# Fv designs against dihydroneopterin aldolase

The target is dihydroneopterin aldolase from Oceanospirillales.

Target sequence: MTPGHDSRDRIVIRNLQVPTLIGVYDFEREALQTLRMDLTLYTDIRAAGRSDDLADTLNYAAIAEAVVAFGAEARYELLEAFAEALCAELLVRFTADRLDMVLYKDGCIPGARGAELHLTRHRGGQADDRTEN

Starting Fv, numbered sequentially along each chain: VH: DVQLQESGPSLVKPSQTLSLTCSVTGDSVSFGYWSWIRKFPGNRLEYMGYVSYDGSTYYNPSLKSRISITRDTSKNQYYLDLNSVTTEDTATYYCANGSLQYWGQGTLVTVSA VL: DIVLTQSPATLSVTPGNSVSLSCRASQSIDNFLHWYQQKSHESPRLLIKYSSTLESGIPSRFRGRGRGTRFRLSINSVETEDFGMYFCQQWLLKSRTFGGGTKLEIK

Structure prediction before any mutation:
Amino acid sequence: MTPGHDSRDRIVIRNLQVPTLIGVYDFEREALQTLRMDLTLYTDIRAAGRSDDLADTLNYAAIAEAVVAFGAEARYELLEAFAEALCAELLVRFTADRLDMVLYKDGCIPGARGAELHLTRHRGGQADDRTEN
Amino acid sequence: DVQLQESGPSLVKPSQTLSLTCSVTGDSVSFGYWSWIRKFPGNRLEYMGYVSYDGSTYYNPSLKSRISITRDTSKNQYYLDLNSVTTEDTATYYCANGSLQYWGQGTLVTVSA
Amino acid sequence: DIVLTQSPATLSVTPGNSVSLSCRASQSIDNFLHWYQQKSHESPRLLIKYSSTLESGIPSRFRGRGRGTRFRLSINSVETEDFGMYFCQQWLLKSRTFGGGTKLEIK
């Protein structure tokens, strides 16, 4: 945790459409499905707010493009596996302290609107000097 | 395992259209992104563009409107057309997947009168 | 458009020694920089993605660092199989560009 960082500062991308191969059934392996996604990336925005410089904040157009490209290349069966892999990728690529993700797979359960997966992951010391364990 | 293989002519005359085919095995061109790259004499690489899973394209602005990248999902192939070639288009042409992890072997195309 | 400048253009080294190759971007690309190796008569091979993530099957003597506009590829204890061309490549949005390359050759 960086001193002076407001833990509530965040950038939110809502309703991002992510075409991907997802699911275990034969019909799911034959065509892309579009997942919907809400992302929340916790990051200190004070430097960018003072400088008005894109280099001092997260580039949410780059994040959105990265997510869509990841989905287009992905071939996961489980929503959980897709989400884990994507979160790990985003936390390596961006300077967010924490990522909240909500994935929506609509229409996958008879009688229900669909399934949702909610997860939170931190850019932990796992990417840094936490290897002294 | 994904494999890509370029095919097409090795010699093209100036002002003609260079047309290449990439055959894909181990994956489907119906999914993901599919790229063309070229390497000039002197070892400079240039990313040319891609065609995506939904048929949308991106082209390097330096190639302007000369380039077309298309696909045929029934043959699991995608194609490069480069119009109005000059000797400056002499290069080794590679096909590759969207993340540029899997590349074809490359095919040398010479543009000469 | 984003320009990647690699230096030096040629680097001569005795096997067993270590080297560092530089790539500079004309504007910030965060960590969206990738490193490729290409040996004579071969296709480019991905070594490192996103500045510092080693691709599966690549020897640990390869290491990438950098963020923003300045990036380096290090090779510890160069082996004879490491000689060839090295390219950096950016993929920030839809734009993709390669650096001019560094030739690593035996001294």
């Amino acid at each position: 945790m960086t001193p002076g960082h407001d833990s509530r500062d965040r950038i939110v991308i809502r309703n991002l459409q992510v075409p991907t191969l997802i699911g275990v059934y034969d019909f799911e392996r034959e065509a892309l499905q579009t997942l919907r996604m809400d992302l929340t990336l916790y990051t200190d925005i004070r430097a960018a707010g003072r400088s008005d410089d894109l280099a001092d904040t997260l580039n949410y157009a780059a994040i959105a493009e990265a997510v869509v490209a990841f989905g287009a290349e992905a071939r996961y069966e489980l929503l959980e596996a897709f989400a884990e892999a994507l979160c790990a990728e985003l936390l390596v690529r961006f300077t967010a302290d924490r990522l909240d993700m909500v994935l929506y797979k609509d229409g996958c359960i008879p009688g229900a609107r669909g399934a949702e997966l909610h997860l939170t992951r931190h850019r932990g010391g796992q990417a840094d000097d936490r290897t002294e364990n | 395992d994904v494999q890509l293989q370029e095919s097409g002519p090795s010699l093209v005359k100036p002002s003609q259209t260079l047309s290449l085919t990439c055959s894909v095995t181990g994956d489907s061109v119906s999914f993901g992104y599919w790229s063309w790259i070229r390497k000039f004499p002197g070892n400079r690489l240039e990313y040319m563009g891609y065609v995506s899973y939904d048929g949308s394209t991106y082209y390097n602005p330096s190639l302007k409107s000369r380039i077309s990248i298309t696909r045929d999902t029934s043959k699991n192939q995608y194609y490069l057309d480069l119009n109005s070639v000059t000797t400056e288009d002499t290069a080794t042409y590679y096909c590759a997947n969207g993340s540029l992890q899997y590349w074809g072997q490359g095919t040398l195309v010479t543009v000469s009168a | 458009d984003i320009v990647l400048t690699q230096s030096p253009a040629t680097l001569s080294v005795t096997p067993g020694n270590s080297v560092s190759l530089s790539c500079r971007a004309s504007q910030s690309i965060d960590n969206f920089l990738h490193w490729y190796q290409q040996k004579s008569h071969e296709s480019p091979r991905l070594l490192i993605k996103y500045s510092s993530t080693l691709e599966s099957g690549i020897p640990s003597r390869f290491r990438g660092r950098g963020r923003g506009t300045r990036f380096r590829l290090s090779i510890n204890s160069v082996e004879t199989e490491d000689f060839g061309m090295y390219f950096c490549q950016q993929w920030l949005l839809k734009s993709r560009t390669f650096g001019g390359g560094t030739k690593l050759e035996i001294k």

All structures and binding outcomes here come from computational prediction, not from measurement.

## 1. VH G32F

VH G32F is predicted to be strongly deleterious. In the parent sequence, this CDR-H1 glycine forms a backbone-to-backbone hydrogen bond with A72 on a target helix. With phenylalanine, the Fv has no reliably modelled position on the target. Such a close approach of two backbones probably leaves little room for a side chain.

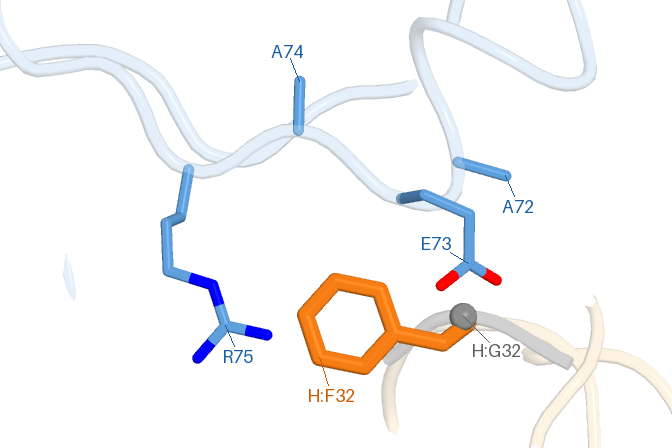
VH G32F beside target A72, E73, A74 and R75, with the old side chain in gray, the new one in orange and target residues in blue. Throughout, dashed lines are the polar contacts of just the one model drawn; a bond that most other predictions lack is treated as absent in the text.

## 2. VH F31L

With VH F31L, the Fv is predicted to bind worse. The CDR-H1 phenylalanine rests against target loop residues L21, A31, L32 and R75, whereas the leucine variant gives no dependable complex. Leucine is still hydrophobic, so the patch may need the breadth of a flat ring to reach all of these residues.

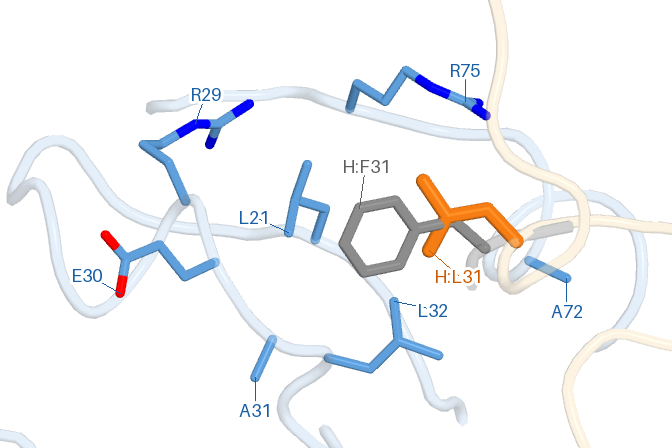
VH F31L among target L21, R29, E30, A31, L32, A72 and R75.

## 3. VL Y50W

VL Y50W is predicted to strengthen binding. The CDR-L2 tyrosine lies against target E89 and R93 and hydrogen-bonds to both. Tryptophan gives up those bonds and rests on V92 and R93 of the same helix, while VH Y33 gains packing against target E73. Covering nonpolar surface with a larger ring appears to be worth more here than the exposed hydrogen bonds. This design becomes the parent sequence.

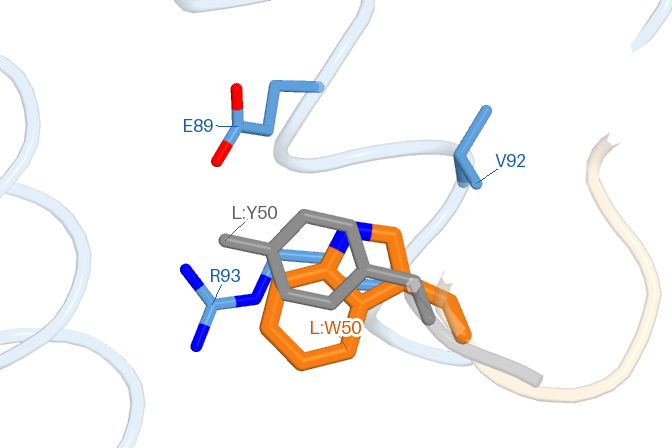
VL Y50W against target E89, V92 and R93.

## 4. VH Y33K

VH Y33K ranks far lower than the parent sequence. The CDR-H1 tyrosine covers target A69, A72 and E73, and its backbone hydrogen-bonds to E73. Lysine could in principle pair with that glutamate, but no convincing binding mode emerges. The small alanines likely offer a shallow surface that suits a broad ring better than a flexible, charged chain.

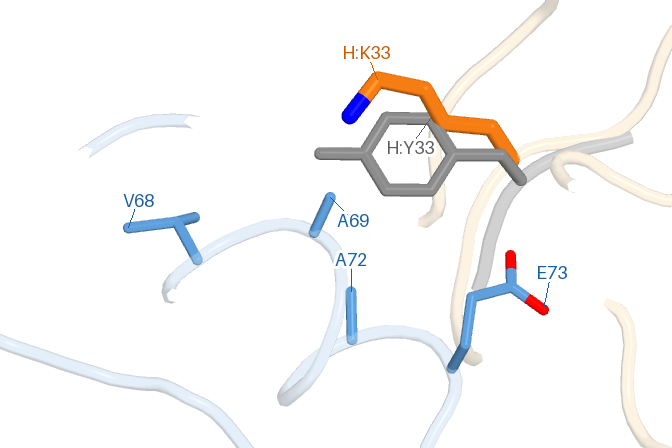
VH Y33K overlaid on the parent's pose, with target V68, A69, A72 and E73.

## 5. VH D27E/G32Q/Y53M

The triple change VH D27E/G32Q/Y53M is predicted to bind much more weakly. In the parent sequence, VH D27 forms a salt bridge with target R75, VH G32 bonds to the backbone of target A72, and VH Y53 in CDR-H2 contacts target P19, L32 and A72. The variant cannot be placed with confidence. Crowding at VH 32 would agree with design 1, but the longer acid or the lost ring could also be responsible.

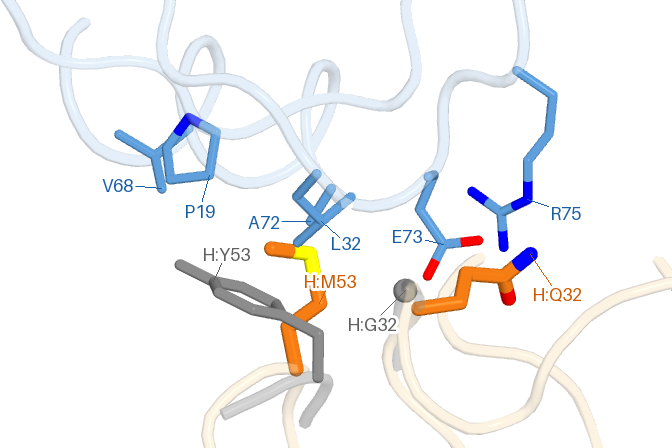
VH Y53M and G32Q superimposed on the parent's pose, with target P19, L32, V68, A72, E73 and R75.

## 6. VH F31N

VH F31N is predicted to weaken binding sharply. A small polar amide replaces the ring that sits on target L21, A31, L32 and R75, and the modelled complex becomes unreliable. Asparagine lacks both the size and the hydrophobicity of phenylalanine, which may be why it fares even worse than leucine.

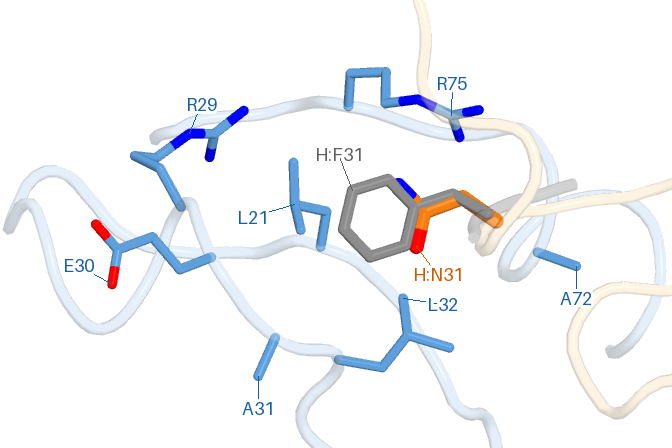
VH F31N laid over the parent's pose, near target L21, R29, E30, A31, L32, A72 and R75.

## 7. VH G98T

The design carrying VH G98T ranks much lower. This CDR-H3 glycine only grazes target E73, and the threonine variant has no well-defined placement. So slight a contact does not explain the result. A branched side chain might crowd its neighbors or disfavor a loop shape that glycine allows.

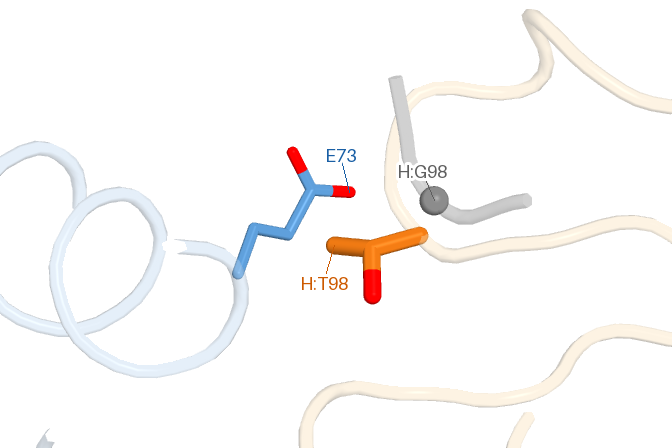
VH G98T near target E73.

## 8. VH F31I

VH F31I is predicted to bind far worse. Once again, removing the ring from target L21, A31, L32 and R75 leaves no trustworthy complex. Isoleucine is hydrophobic but branches next to the backbone and cannot present a flat face. Taken with leucine and asparagine, it suggests that aromatic shape matters here as well as nonpolar character.

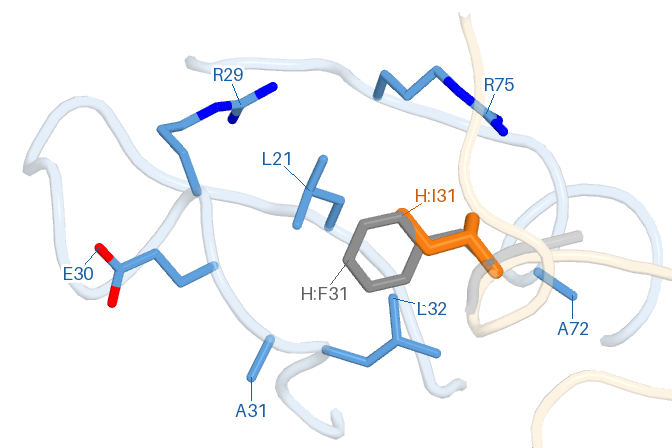
VH F31I with target L21, R29, E30, A31, L32, A72 and R75.

## 9. VL K94L

VL K94L is predicted to be highly deleterious. The CDR-L3 lysine lies against target E65, without a modelled salt bridge, and with leucine the Fv's position becomes uncertain. Losing a positive charge near an acidic residue may contribute, but this one contact hardly accounts for so large an effect.

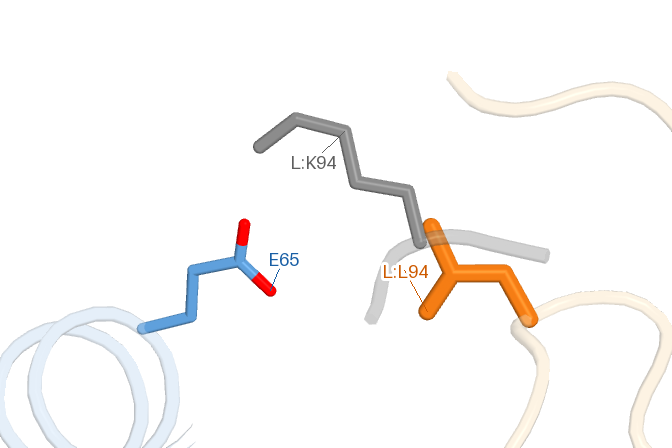
VL K94L beside target E65.

## 10. VH Y33H

For VH Y33H, the prediction is much weaker binding. The tyrosine spans target A69, A72 and E73, while the histidine variant yields no credible arrangement. Histidine keeps a ring, but a smaller and more polar one. Like the lysine result, this points to a need for broad, largely nonpolar coverage of the helix.

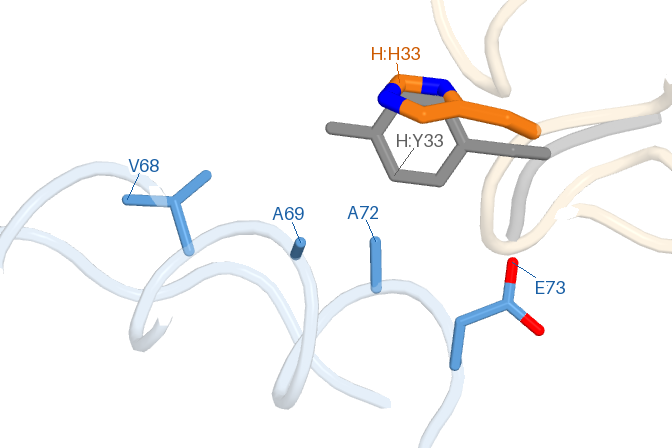
VH Y33H overlaid on the parent's pose, with target V68, A69, A72 and E73.

## 11. VH S30F

VH S30F is predicted to be neutral. The CDR-H1 serine makes only glancing contact with target L32, and phenylalanine merely brushes target E30 and A31. The position seems to lie at the rim of the interface, where a ring fits but buries little. The change is not kept.

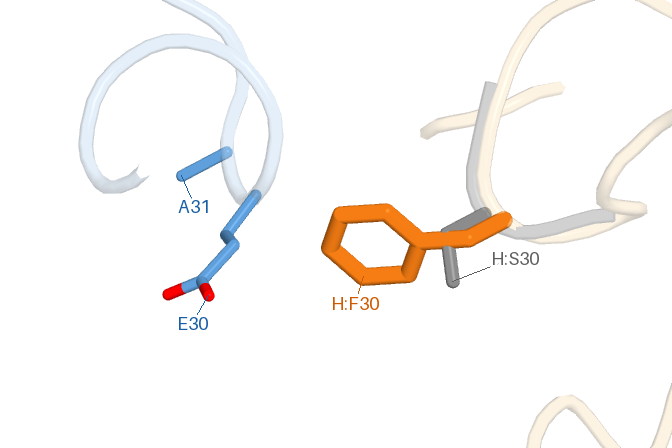
VH S30F near target E30 and A31.

## 12. VH D27S

VH D27S ranks far below the parent sequence. The CDR-H1 aspartate forms a salt bridge with target R75, and the serine variant has no dependable binding mode. Serine is shorter and uncharged, so the charge pair probably helps anchor the loop. Design 5 retains an acid here, but its other changes prevent any verdict on glutamate.

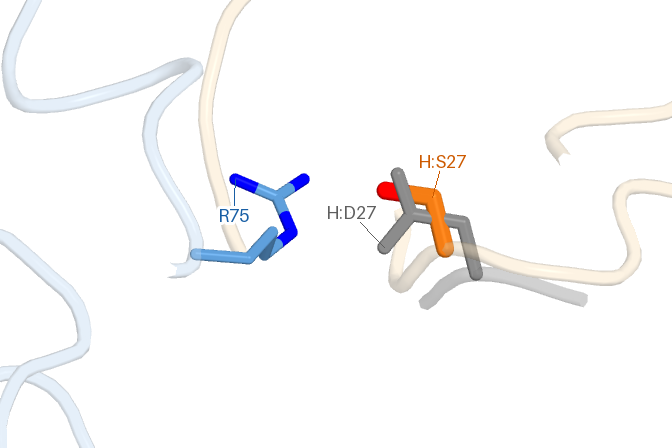
VH D27S superimposed on the parent's pose, with target R75.

## 13. VL S52W

VL S52W is predicted to be beneficial. The CDR-L2 serine has no consistent target contact, and tryptophan only skims D128 and D129 near the target's C-terminus. More happens elsewhere: VL K49 gains a salt bridge with target E89, and VL R70 and R72 come to rest on target E132. Meanwhile, VL W50 loses its packing on target V92, VL L93 on target A62, and VL K94 on target E65.

The gain may therefore reflect a shift in how VL meets the target more than the ring's own contacts. This design is the new parent sequence, carrying VL Y50W/S52W.

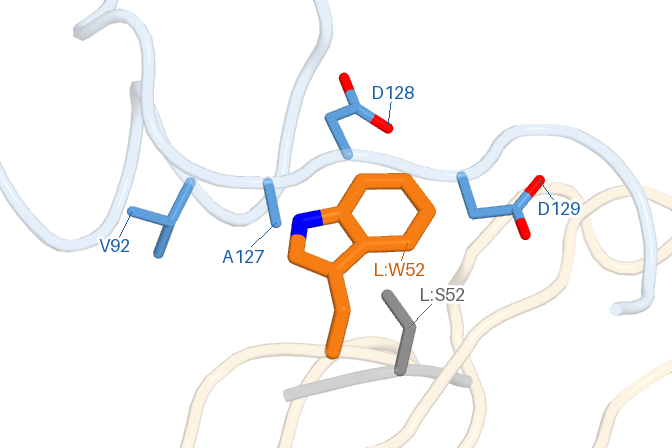
VL S52W with target V92, A127, D128 and D129.

## 14. VL F32E

VL F32E ranks about level with the parent sequence. The CDR-L1 phenylalanine lies against target F94, whereas glutamate forms a salt bridge with neighboring target R93. Aromatic packing and a charge pair appear to be a roughly even trade, and the parent sequence stays as it is.

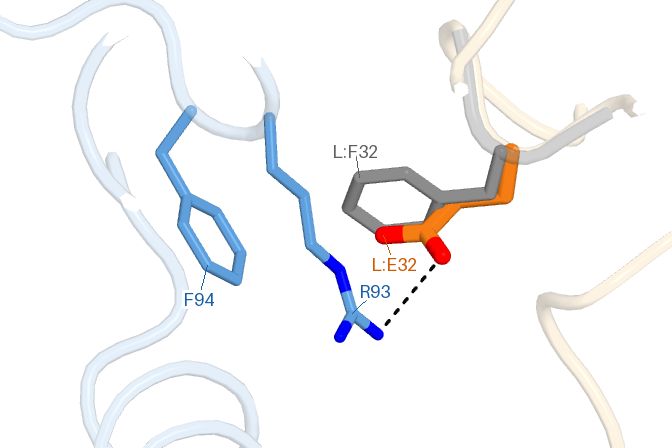
VL F32E beside target R93 and F94.

## 15. VH S99E with VL F32S/T53I

Together, VH S99E and VL F32S/T53I are predicted to weaken binding. VH 99 in CDR-H3 goes from no lasting contact to lying against target E73. VL 32 loses its packing on target F94 with nothing in its place, and VL 53 in CDR-L2 touches target V92 as either threonine or isoleucine. VL L93 gains contact with target E65, but the salt bridge from VL K49 to target E89 disappears.

Two adjacent acids and the lost contact at VL 32 are both plausible costs, though this design cannot separate them.

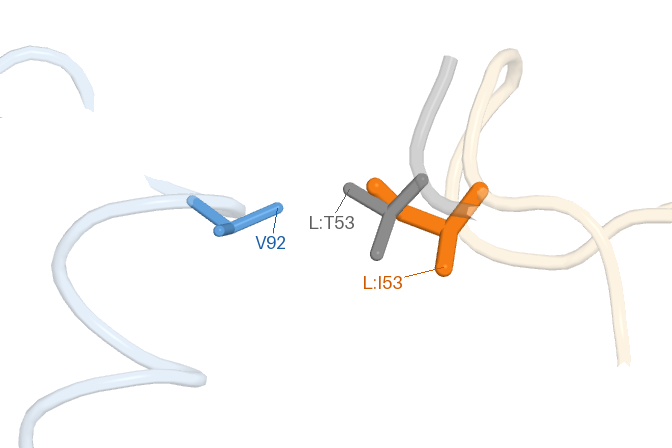
VL T53I against target V92.

## 16. VL N31F

On its own, VL N31F is predicted to bind far more weakly. The CDR-L1 asparagine hydrogen-bonds to the backbone of target R93, and the phenylalanine variant cannot be positioned reliably. Its side chain cannot make that bond, and with these neighboring residues it apparently finds nothing to compensate.

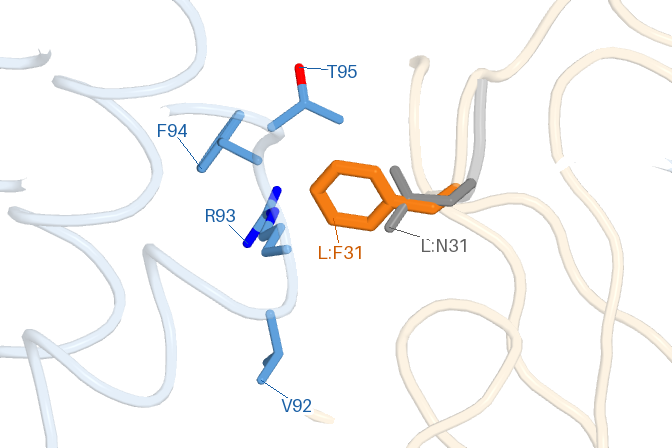
VL N31F laid over the parent's pose, with target V92, R93, F94 and T95.

## 17. VL N31F/F32E/T53V

VL N31F/F32E/T53V is predicted to bind much more tightly. VL 31 exchanges its hydrogen bond to the target R93 backbone for packing on target R130. VL 32 leaves target F94 and forms a salt bridge with R93, while VL 53 stays on target V92, now as a fully nonpolar valine. VL W50 gains packing on target E89 and V92, and VL W52 also reaches V92. The VL K49 salt bridge to target E89 and the VL R70 contact with target E132 are lost.

VL N31F alone is strongly deleterious in the predictions, VL F32E alone is neutral, and VL T53V is never tried alone, so the gain belongs to the combination. One reading is that the glutamate takes over the hold on target R93, freeing VL 31 to reach target R130, while three hydrophobic side chains gather around target V92. All three changes are kept.

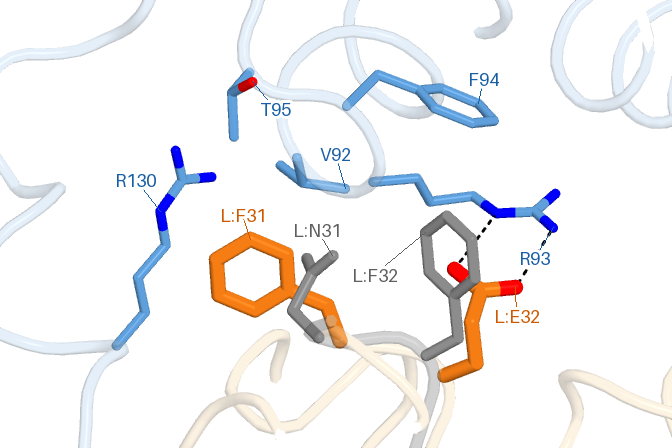
VL N31F/F32E with target V92, R93, F94, T95 and R130.

## Final design and what the predictions favor

Design 17 is the best overall, ranking far higher than the starting Fv, with a confidently modelled interface. It carries VL N31F/F32E/Y50W/S52W/T53V and an unchanged VH.

Final sequence: VH: DVQLQESGPSLVKPSQTLSLTCSVTGDSVSFGYWSWIRKFPGNRLEYMGYVSYDGSTYYNPSLKSRISITRDTSKNQYYLDLNSVTTEDTATYYCANGSLQYWGQGTLVTVSA VL: DIVLTQSPATLSVTPGNSVSLSCRASQSIDFELHWYQQKSHESPRLLIKWSWVLESGIPSRFRGRGRGTRFRLSINSVETEDFGMYFCQQWLLKSRTFGGGTKLEIK

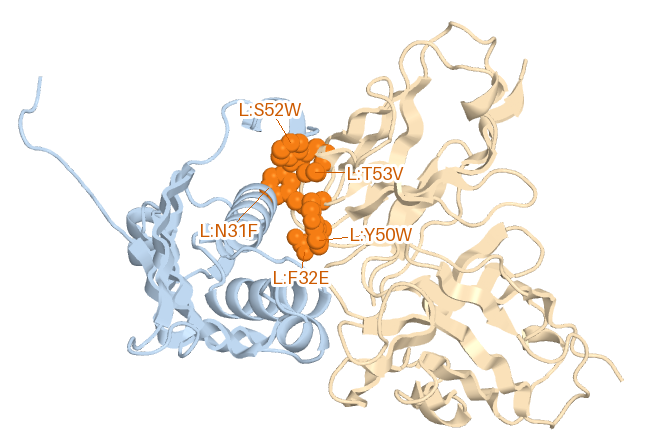
The final complex, with the target in pale blue, the Fv in pale orange and the side chains that differ from the start as orange spheres.

On the VH side, the predictions favor keeping the CDR-H1 anchor: aspartate at VH 27 for target R75, phenylalanine at VH 31 over target L21, E30, A31 and L32, glycine at VH 32 against the target A72 backbone, and tyrosine at VH 33 across target A69, A72 and E73. VH Y53 adds packing on target L32 and A72, though its contribution is not isolated.

On the VL side, they favor hydrophobic coverage of the target helix bearing E89, V92 and R93, with tryptophans at VL 50 and 52 and, as part of the combined change, valine at VL 53, glutamate at VL 32 for target R93 and phenylalanine at VL 31 for target R130. The VL framework also meets the target's C-terminal end: VL R63 pairs with D129, VL R65 and the VL G66 backbone engage R130, and VL R72 rests on E132. These framework positions are not tested by substitution.

The predictions argue against smaller or nonaromatic residues at VH 31 and 33, added bulk at VH G32 or G98, removing the charge at VH D27 or VL K94, and giving up the VL N31 hydrogen bond without supporting changes nearby.